An arginine beside a patch of methionines marks the binding site on this target, a transporter from Pseudomonas, shown here as what may be a single domain. The binder is a 122-residue nanobody. All structures and effects described are computed, and none is measured by experiment.

Target sequence: MKPFALKGLRKTNGLLFGLLLTSFASTALAQVEVKVEDPWVRATVPSQPATGAFMRLTASEDVKLVRVSSPVAAKTELHEMTMKDGVMTMKPLPSLQLPANQPVTLDTHGYHIMLINPKEQIKEGATVPLTLTVVDDAGNETSVKVDAPVRPLASGEDDLPD

Starting binder: QVQLVESGGGLVQAGGSLRLSCAASGFTGVIPQMAWFRRAPGKEREFVAAIFGLLGGTFYTDSVKGRFTISRDHAKNTVSLQMNSLRPEDTAVYYCAALTQDFTSGEGEDYWGQGTRVTVSA

This is the structural model for those sequences.
Amino acid sequence: MKPFALKGLRKTNGLLFGLLLTSFASTALAQVEVKVEDPWVRATVPSQPATGAFMRLTASEDVKLVRVSSPVAAKTELHEMTMKDGVMTMKPLPSLQLPANQPVTLDTHGYHIMLINPKEQIKEGATVPLTLTVVDDAGNETSVKVDAPVRPLASGEDDLPD
Amino acid sequence: QVQLVESGGGLVQAGGSLRLSCAASGFTGVIPQMAWFRRAPGKEREFVAAIFGLLGGTFYTDSVKGRFTISRDHAKNTVSLQMNSLRPEDTAVYYCAALTQDFTSGEGEDYWGQGTRVTVSA
Repeated sequence: MKPFALKGLRKTNGLLFGLLLTSFASTALAQVEVKVEDPWVRATVPSQPATGAFMRLTASEDVKLVRVSSPVAAKTELHEMTMKDGVMTMKPLPSLQLPANQPVTLDTHGYHIMLINPKEQIKEGATVPLTLTVVDDAGNETSVKVDAPVRPLASGEDDLPD
Repeated sequence: QVQLVESGGGLVQAGGSLRLSCAASGFTGVIPQMAWFRRAPGKEREFVAAIFGLLGGTFYTDSVKGRFTISRDHAKNTVSLQMNSLRPEDTAVYYCAALTQDFTSGEGEDYWGQGTRVTVSA
């Protein structure tokens, strides 16, 4: 039996093994994608106890936004602002639904991210890093990094609610 | 001690403009929410416009959307209501309000000005 036949067979088997690895990579590409549009953070005055982060989110699948974090704030929460009988109220949300392929707006009038107790003044022209965590129906988590420009203190004050 | 002082009311013809101002004093830190309410003759007080000071969000009652603009000067702790395209139905006493809300407890107090009269003649 000549050893050259075994060498050729092993090289052919290696190519088949490589194709199986590409199959696993294709499975990984089925992860949820979250498009983030127009991210921004509102600047603060010195010692301001909180500010907001805003954006428009579109997920490729039905997911929930369950967490937000940022190194610039001691605490980060999802909130909803509502108007009832001339009274504005703001409450924390445990999660925010992102229906597949439907834009969800975080703005100064409704859903938003609250940055609580910033570690220092958030100044116009800075960039605030945010990490969003979404979870699908199967419990798989996906993290999305966002770099949000800081806009002037008066930003969003003349926007109309939907 | 918290004080709210309205100014800028007066008599104006329909289609005209007025700018109301509310000066707030005695607050420590950032004023979390400022609003305008109005009371027309023979009617209950109604919401007009509000601005949420920490987020900057603005809210308007439907009858004033596109005509009125609430704005804030954070350095002076003042809020303004620019009223354009005024109608006789806008005739009322306009009140400034400040709402304090503790984000930790959700508790807060309401403060009100004495009001400024706006009269819109046909």

Numbering runs sequentially along each chain and follows no antibody scheme. In the starting model, the binder's CDR2 loop makes most of the contacts, covering target Met81, Met83, Met88, Met90 and Met114 and hydrogen bonding to target Arg42 and Glu157. Each step mutates the current lead, the best design so far.

## Step 1: Phe59Thr

Binder Phe59, in CDR2, rests against target Met81, Met83, Met88 and His109. The predicted effect of Phe59Thr, judged against the start, is a reduction in binding. The variant cannot be placed reliably, but a small polar side chain probably cannot replace a ring lying across methionines. Phe59 stays.

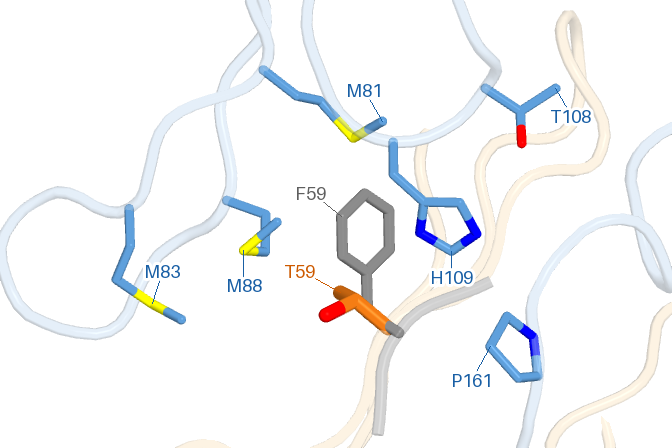
Phe59Thr, with the old side chain gray, the new one orange, and target residues including Met81, Met83, Met88 and His109 blue. Throughout, dashed lines are the polar contacts of just the one model drawn; the description keeps to bonds found in a majority of the models.

## Step 2: Gly57His

Binder Gly57, in CDR2, grazes target Thr108, His109 and Gly156. After Gly57His, the binder is expected to lose affinity, and the mutation is dropped. No dependable structure emerges, though the loop may need glycine's small size or flexibility.

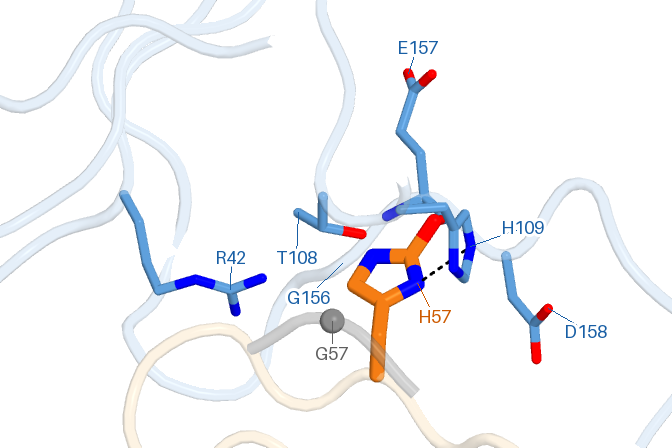
Gly57His near target Thr108, His109 and Gly156.

## Step 3: Gly56Ser

The neighboring binder Gly56 shares a backbone hydrogen bond with target Glu157. For complex formation, the computed consequence of Gly56Ser is a loss. The binding geometry is uncertain, so it is only a guess that serine disfavors a turn open to glycine. The current lead stands.

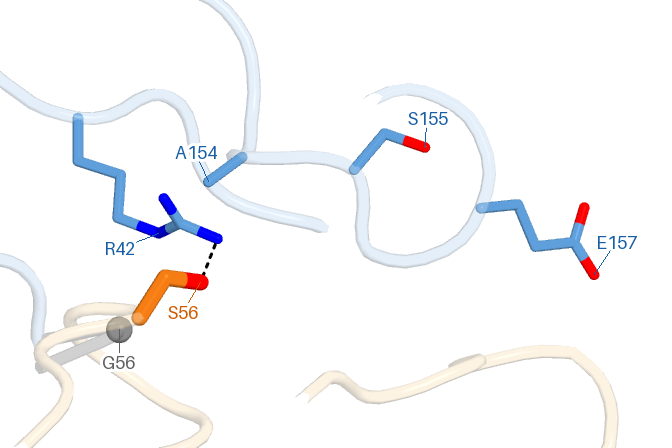
Gly56Ser near target Arg42, Ser155 and Glu157.

## Step 4: Ala50Leu

Binder Ala50, at the start of CDR2, makes faint contact with target Met88. Ala50Leu renders the binder less potent at binding in the prediction and is set aside. Without a trustworthy model of the complex, contacts cannot explain why.

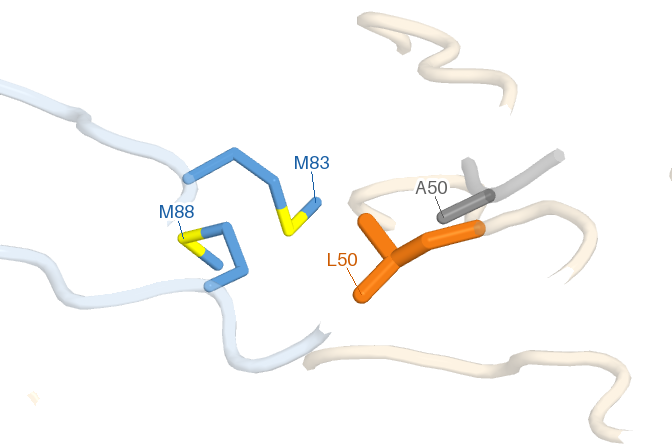
Ala50Leu beside target Met83 and Met88.

## Step 5: Val30Phe

Binder Val30, in CDR1, leans on target Gln48. It seems that Val30Phe favors predicted binding, and it enters the current lead. The ring reaches target Val45 and Pro49 as well as Gln48, probably burying more of this loop's nonpolar surface. Elsewhere, binder Leu54 gains contact with target Ala50, and binder Phe103 with target His79 and Ile116.

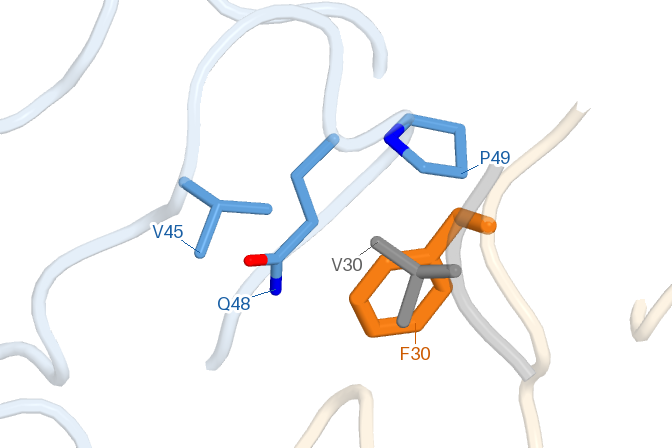
Val30Phe with target Val45, Gln48 and Pro49.

## Step 6: Glu109Tyr

Binder Glu109, in CDR3, has no persistent partner on the target. The modelled effect of Glu109Tyr is an improvement in binding over the current lead, so it is carried forward.

Tyrosine lies against target Gly86 and Val87 and hydrogen bonds to the Gly86 backbone. This apparently outweighs the loss of hydrogen bonds from binder Gln33 and Gly56 to target Gly86 and Glu157, respectively, and of binder Leu55's contact with target Thr108.

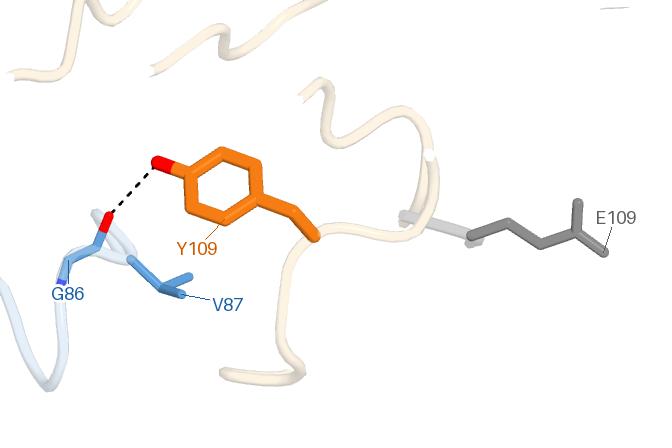
Glu109Tyr by target Gly86 and Val87, with the old binder laid onto the new pose.

## Step 7: Gly57Met

Binder Gly57 now brushes target Thr108 and His109. After Gly57Met, predicted affinity falls below that of the current lead. Methionine does pack against target Met81, Thr108 and His109, which suggests that the added contact fails to repay a cost in loop shape. Glycine is kept.

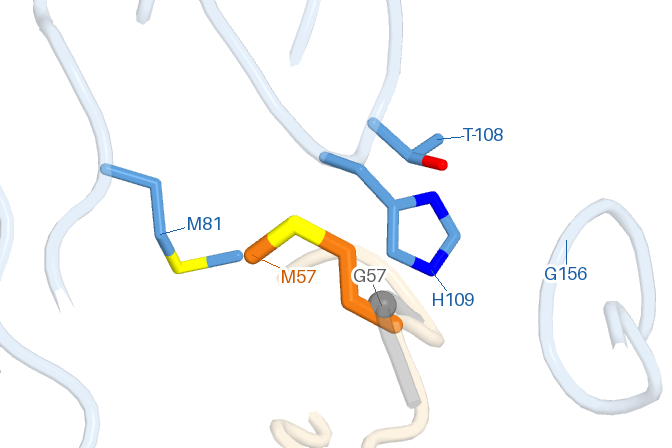
Gly57Met with target Met81, Thr108 and His109.

## Step 8: Tyr109Thr

Binder Tyr109 holds target Gly86 and Val87. The consequence of Tyr109Thr is a loss in computed binding, so tyrosine remains. Threonine makes no lasting contact and is probably too short to reach. Binder Leu54 also loses a backbone hydrogen bond to target Gln48, and binder Leu55 its contact with target Met114.

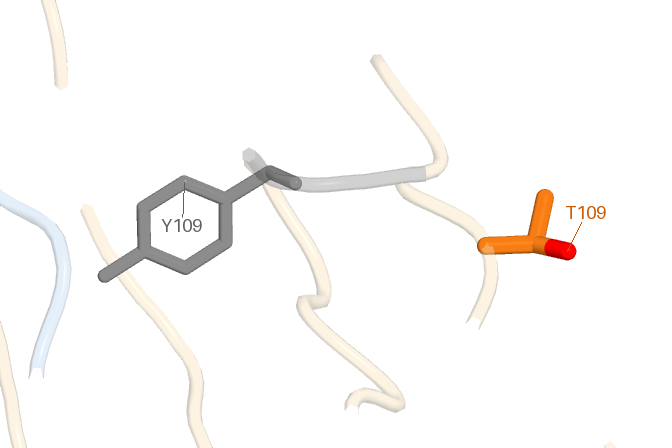
Tyr109Thr, with the old binder laid onto the new pose and no target residue near enough to draw.

## Step 9: Leu55Ile

Binder Leu55, in CDR2, sits among target Phe54, Met81, His112 and Met114, its backbone bonded to target Arg42. Leu55Ile makes the modelled binding stronger and joins the current lead.

Isoleucine keeps the packing partners and adds target Thr108, although the Arg42 bond is no longer seen. Binder Leu54 also gains target Met114. Branching nearer the backbone may fit this largely nonpolar pocket better.

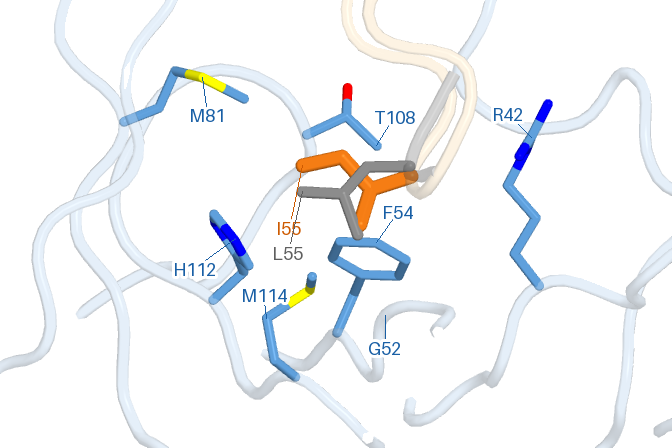
Leu55Ile among target Phe54, Met81, Thr108, His112 and Met114.

## Step 10: Phe103Arg

Binder Phe103, in CDR3, lies on target Met90. Placed in the current lead, Phe103Arg seems inconsequential for predicted binding and is not adopted. Arginine only skims target Val87, Thr89 and Met90, so the ring's packing may contribute little in this design.

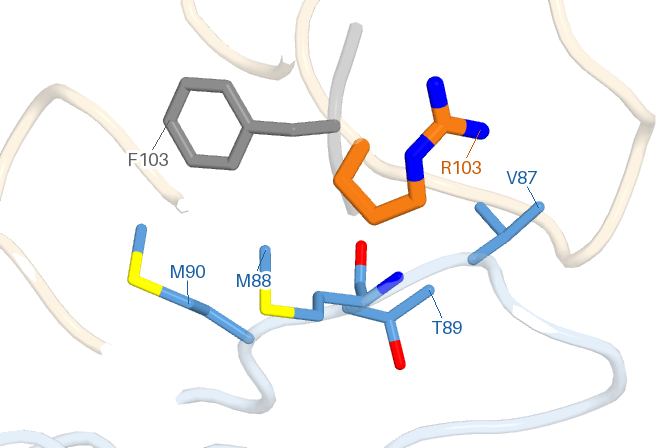
Phe103Arg near target Val87, Thr89 and Met90.

## Step 11: Gly57Tyr

Binder Gly57 is now in light contact with target Met88 and Thr108. Judged against the current lead, Gly57Tyr reduces computed binding and is discarded.

The ring meets target Met81, Met88, Thr108 and His109. However, binder Thr58 loses its backbone hydrogen bond to target His109, and binder Phe59 leaves target Met81 and His109. With histidine and methionine also faring worse, bulk here likely disturbs the surrounding loop.

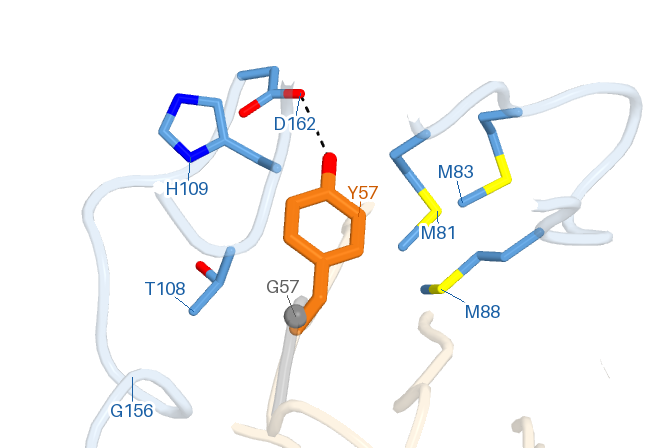
Gly57Tyr with target Met81, Met88, Thr108 and His109.

## Step 12: Leu54Tyr

Binder Leu54, in CDR2, touches target Pro49, Ala50 and Met114, while its backbone bonds to target Arg42 and Gln48. After Leu54Tyr, expected affinity is about level with the current lead, which is retained. Tyrosine keeps the same packing and the Arg42 bond, trading target Gln48 for Thr51. Either large side chain appears to serve.

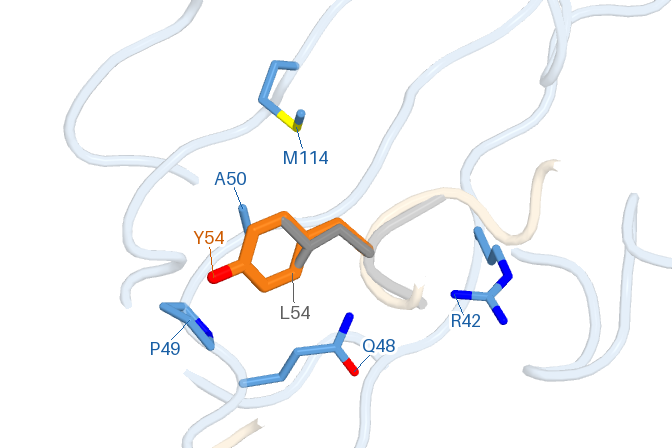
Leu54Tyr with target Arg42, Pro49, Ala50 and Met114.

## Step 13: Ile55Tyr

Binder Ile55 occupies the pocket of target Phe54, Met81, Thr108, His112 and Met114. For complex formation, Ile55Tyr brings a large predicted loss, and isoleucine stays.

Tyrosine keeps those partners, adds target Arg42 and Gly52, and hydrogen bonds to target His112 and, through its backbone, Arg42. These contacts do not explain the loss, but the ring may be too large or its hydroxyl costly to bury.

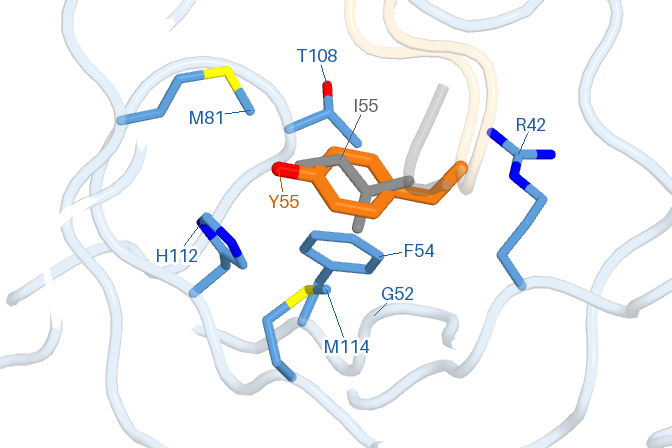
Ile55Tyr among target Arg42, Gly52, Phe54 and His112.

## Step 14: Phe52Asn

Binder Phe52, in CDR2, covers target Met81, Met88 and Met90. Phe52Asn renders the binder more potent at binding in the model and is taken into the current lead. Asparagine still touches target Met81 and Met88, while binder Ile55 picks up target Met90. The smaller residue may let the loop settle more closely.

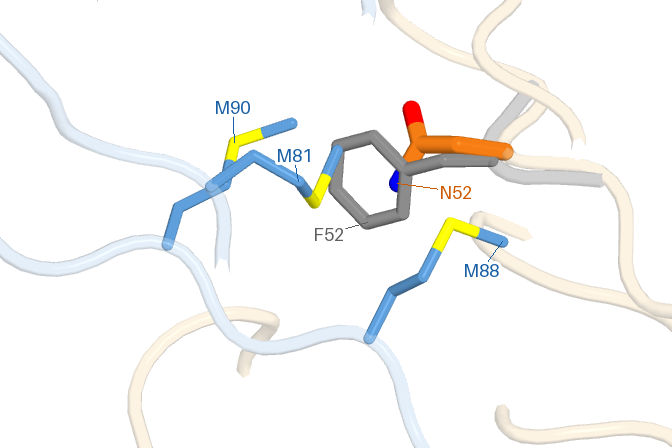
Phe52Asn with target Met81, Met88 and Met90.

## Step 15: Ala50Tyr

Binder Ala50 sits just within reach of target Met83, Gly86 and Met88. It seems that Ala50Tyr matters little to computed binding, so the current lead is unchanged.

Tyrosine presses on target Met83 and Met88, binder Phe37 meets target Gly86, and binder Thr104 forms a backbone hydrogen bond with target Met90. Binder Gln33 and Asn52 both lose hold of target Met88, which plausibly cancels those gains.

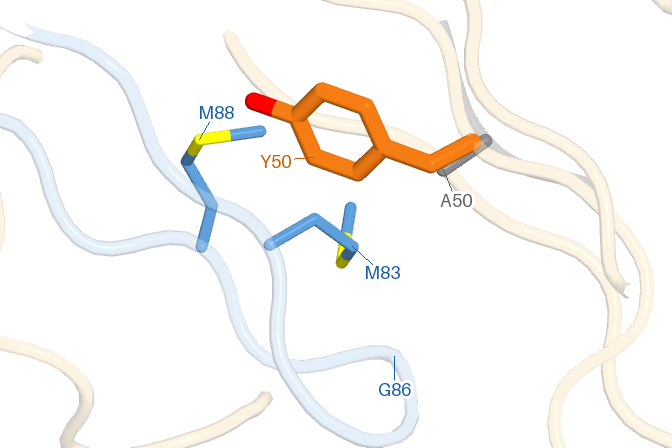
Ala50Tyr beside target Met83, Gly86 and Met88.

## Step 16: Ile55Glu

Binder Ile55 now contacts target Phe54, Met81, Met90, Thr108, His112 and Met114. The predicted effect of Ile55Glu is a large reduction in binding, and it is rejected. Glutamate hydrogen bonds to target His112 but gives up Thr108 and Met114. That bond probably cannot pay for burying a charge among nonpolar side chains.

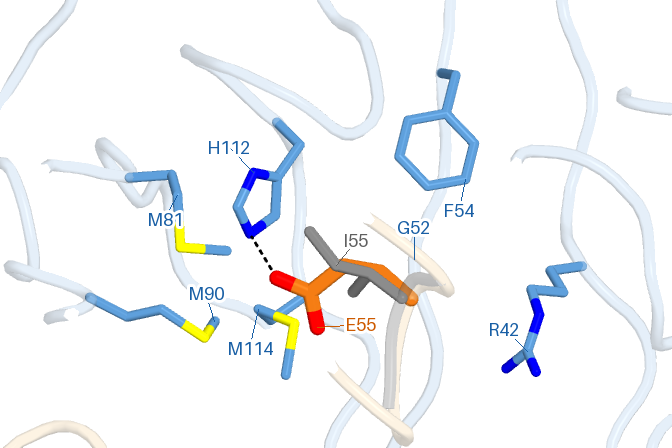
Ile55Glu among target Phe54, Met81, Met90 and His112.

## What the target wants

The best design carries Val30Phe + Phe52Asn + Leu55Ile + Glu109Tyr. It is predicted to bind far better than the start, and its interface is modelled with confidence.

Final binder: QVQLVESGGGLVQAGGSLRLSCAASGFTGFIPQMAWFRRAPGKEREFVAAINGLIGGTFYTDSVKGRFTISRDHAKNTVSLQMNSLRPEDTAVYYCAALTQDFTSGEGYDYWGQGTRVTVSA

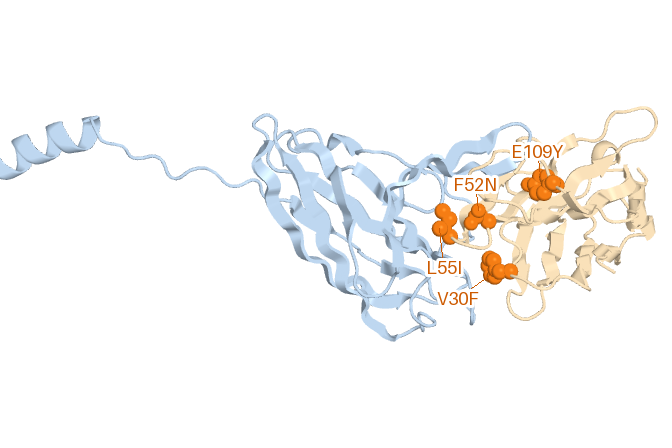
The final complex, target pale blue and binder pale orange, with side chains that differ from the start as orange spheres.

The predictions favor an interface centered on CDR2. Binder position 55 does best with a branched nonpolar side chain in the pocket by target Phe54, and position 59 with an aromatic ring across the methionines. Asparagine is preferred to phenylalanine at 52, and glycine to every replacement tried at 56 and 57.

On the flanks, the models reward aromatic reach: binder Phe30 against target Val45, Gln48 and Pro49, and binder Tyr109 against target Gly86 and Val87. Target Arg42 bonds to the CDR2 backbone and to binder framework residue His74, whose contribution is untested.

Binder positions 54 and 103 tolerate the changes tried, and 50 accepts tyrosine, though leucine fares worse in an earlier lead. The predictions argue against threonine at 59 or 109, bulk at 57 and, most strongly, a negative charge or a large polar ring at 55, even when these add hydrogen bonds.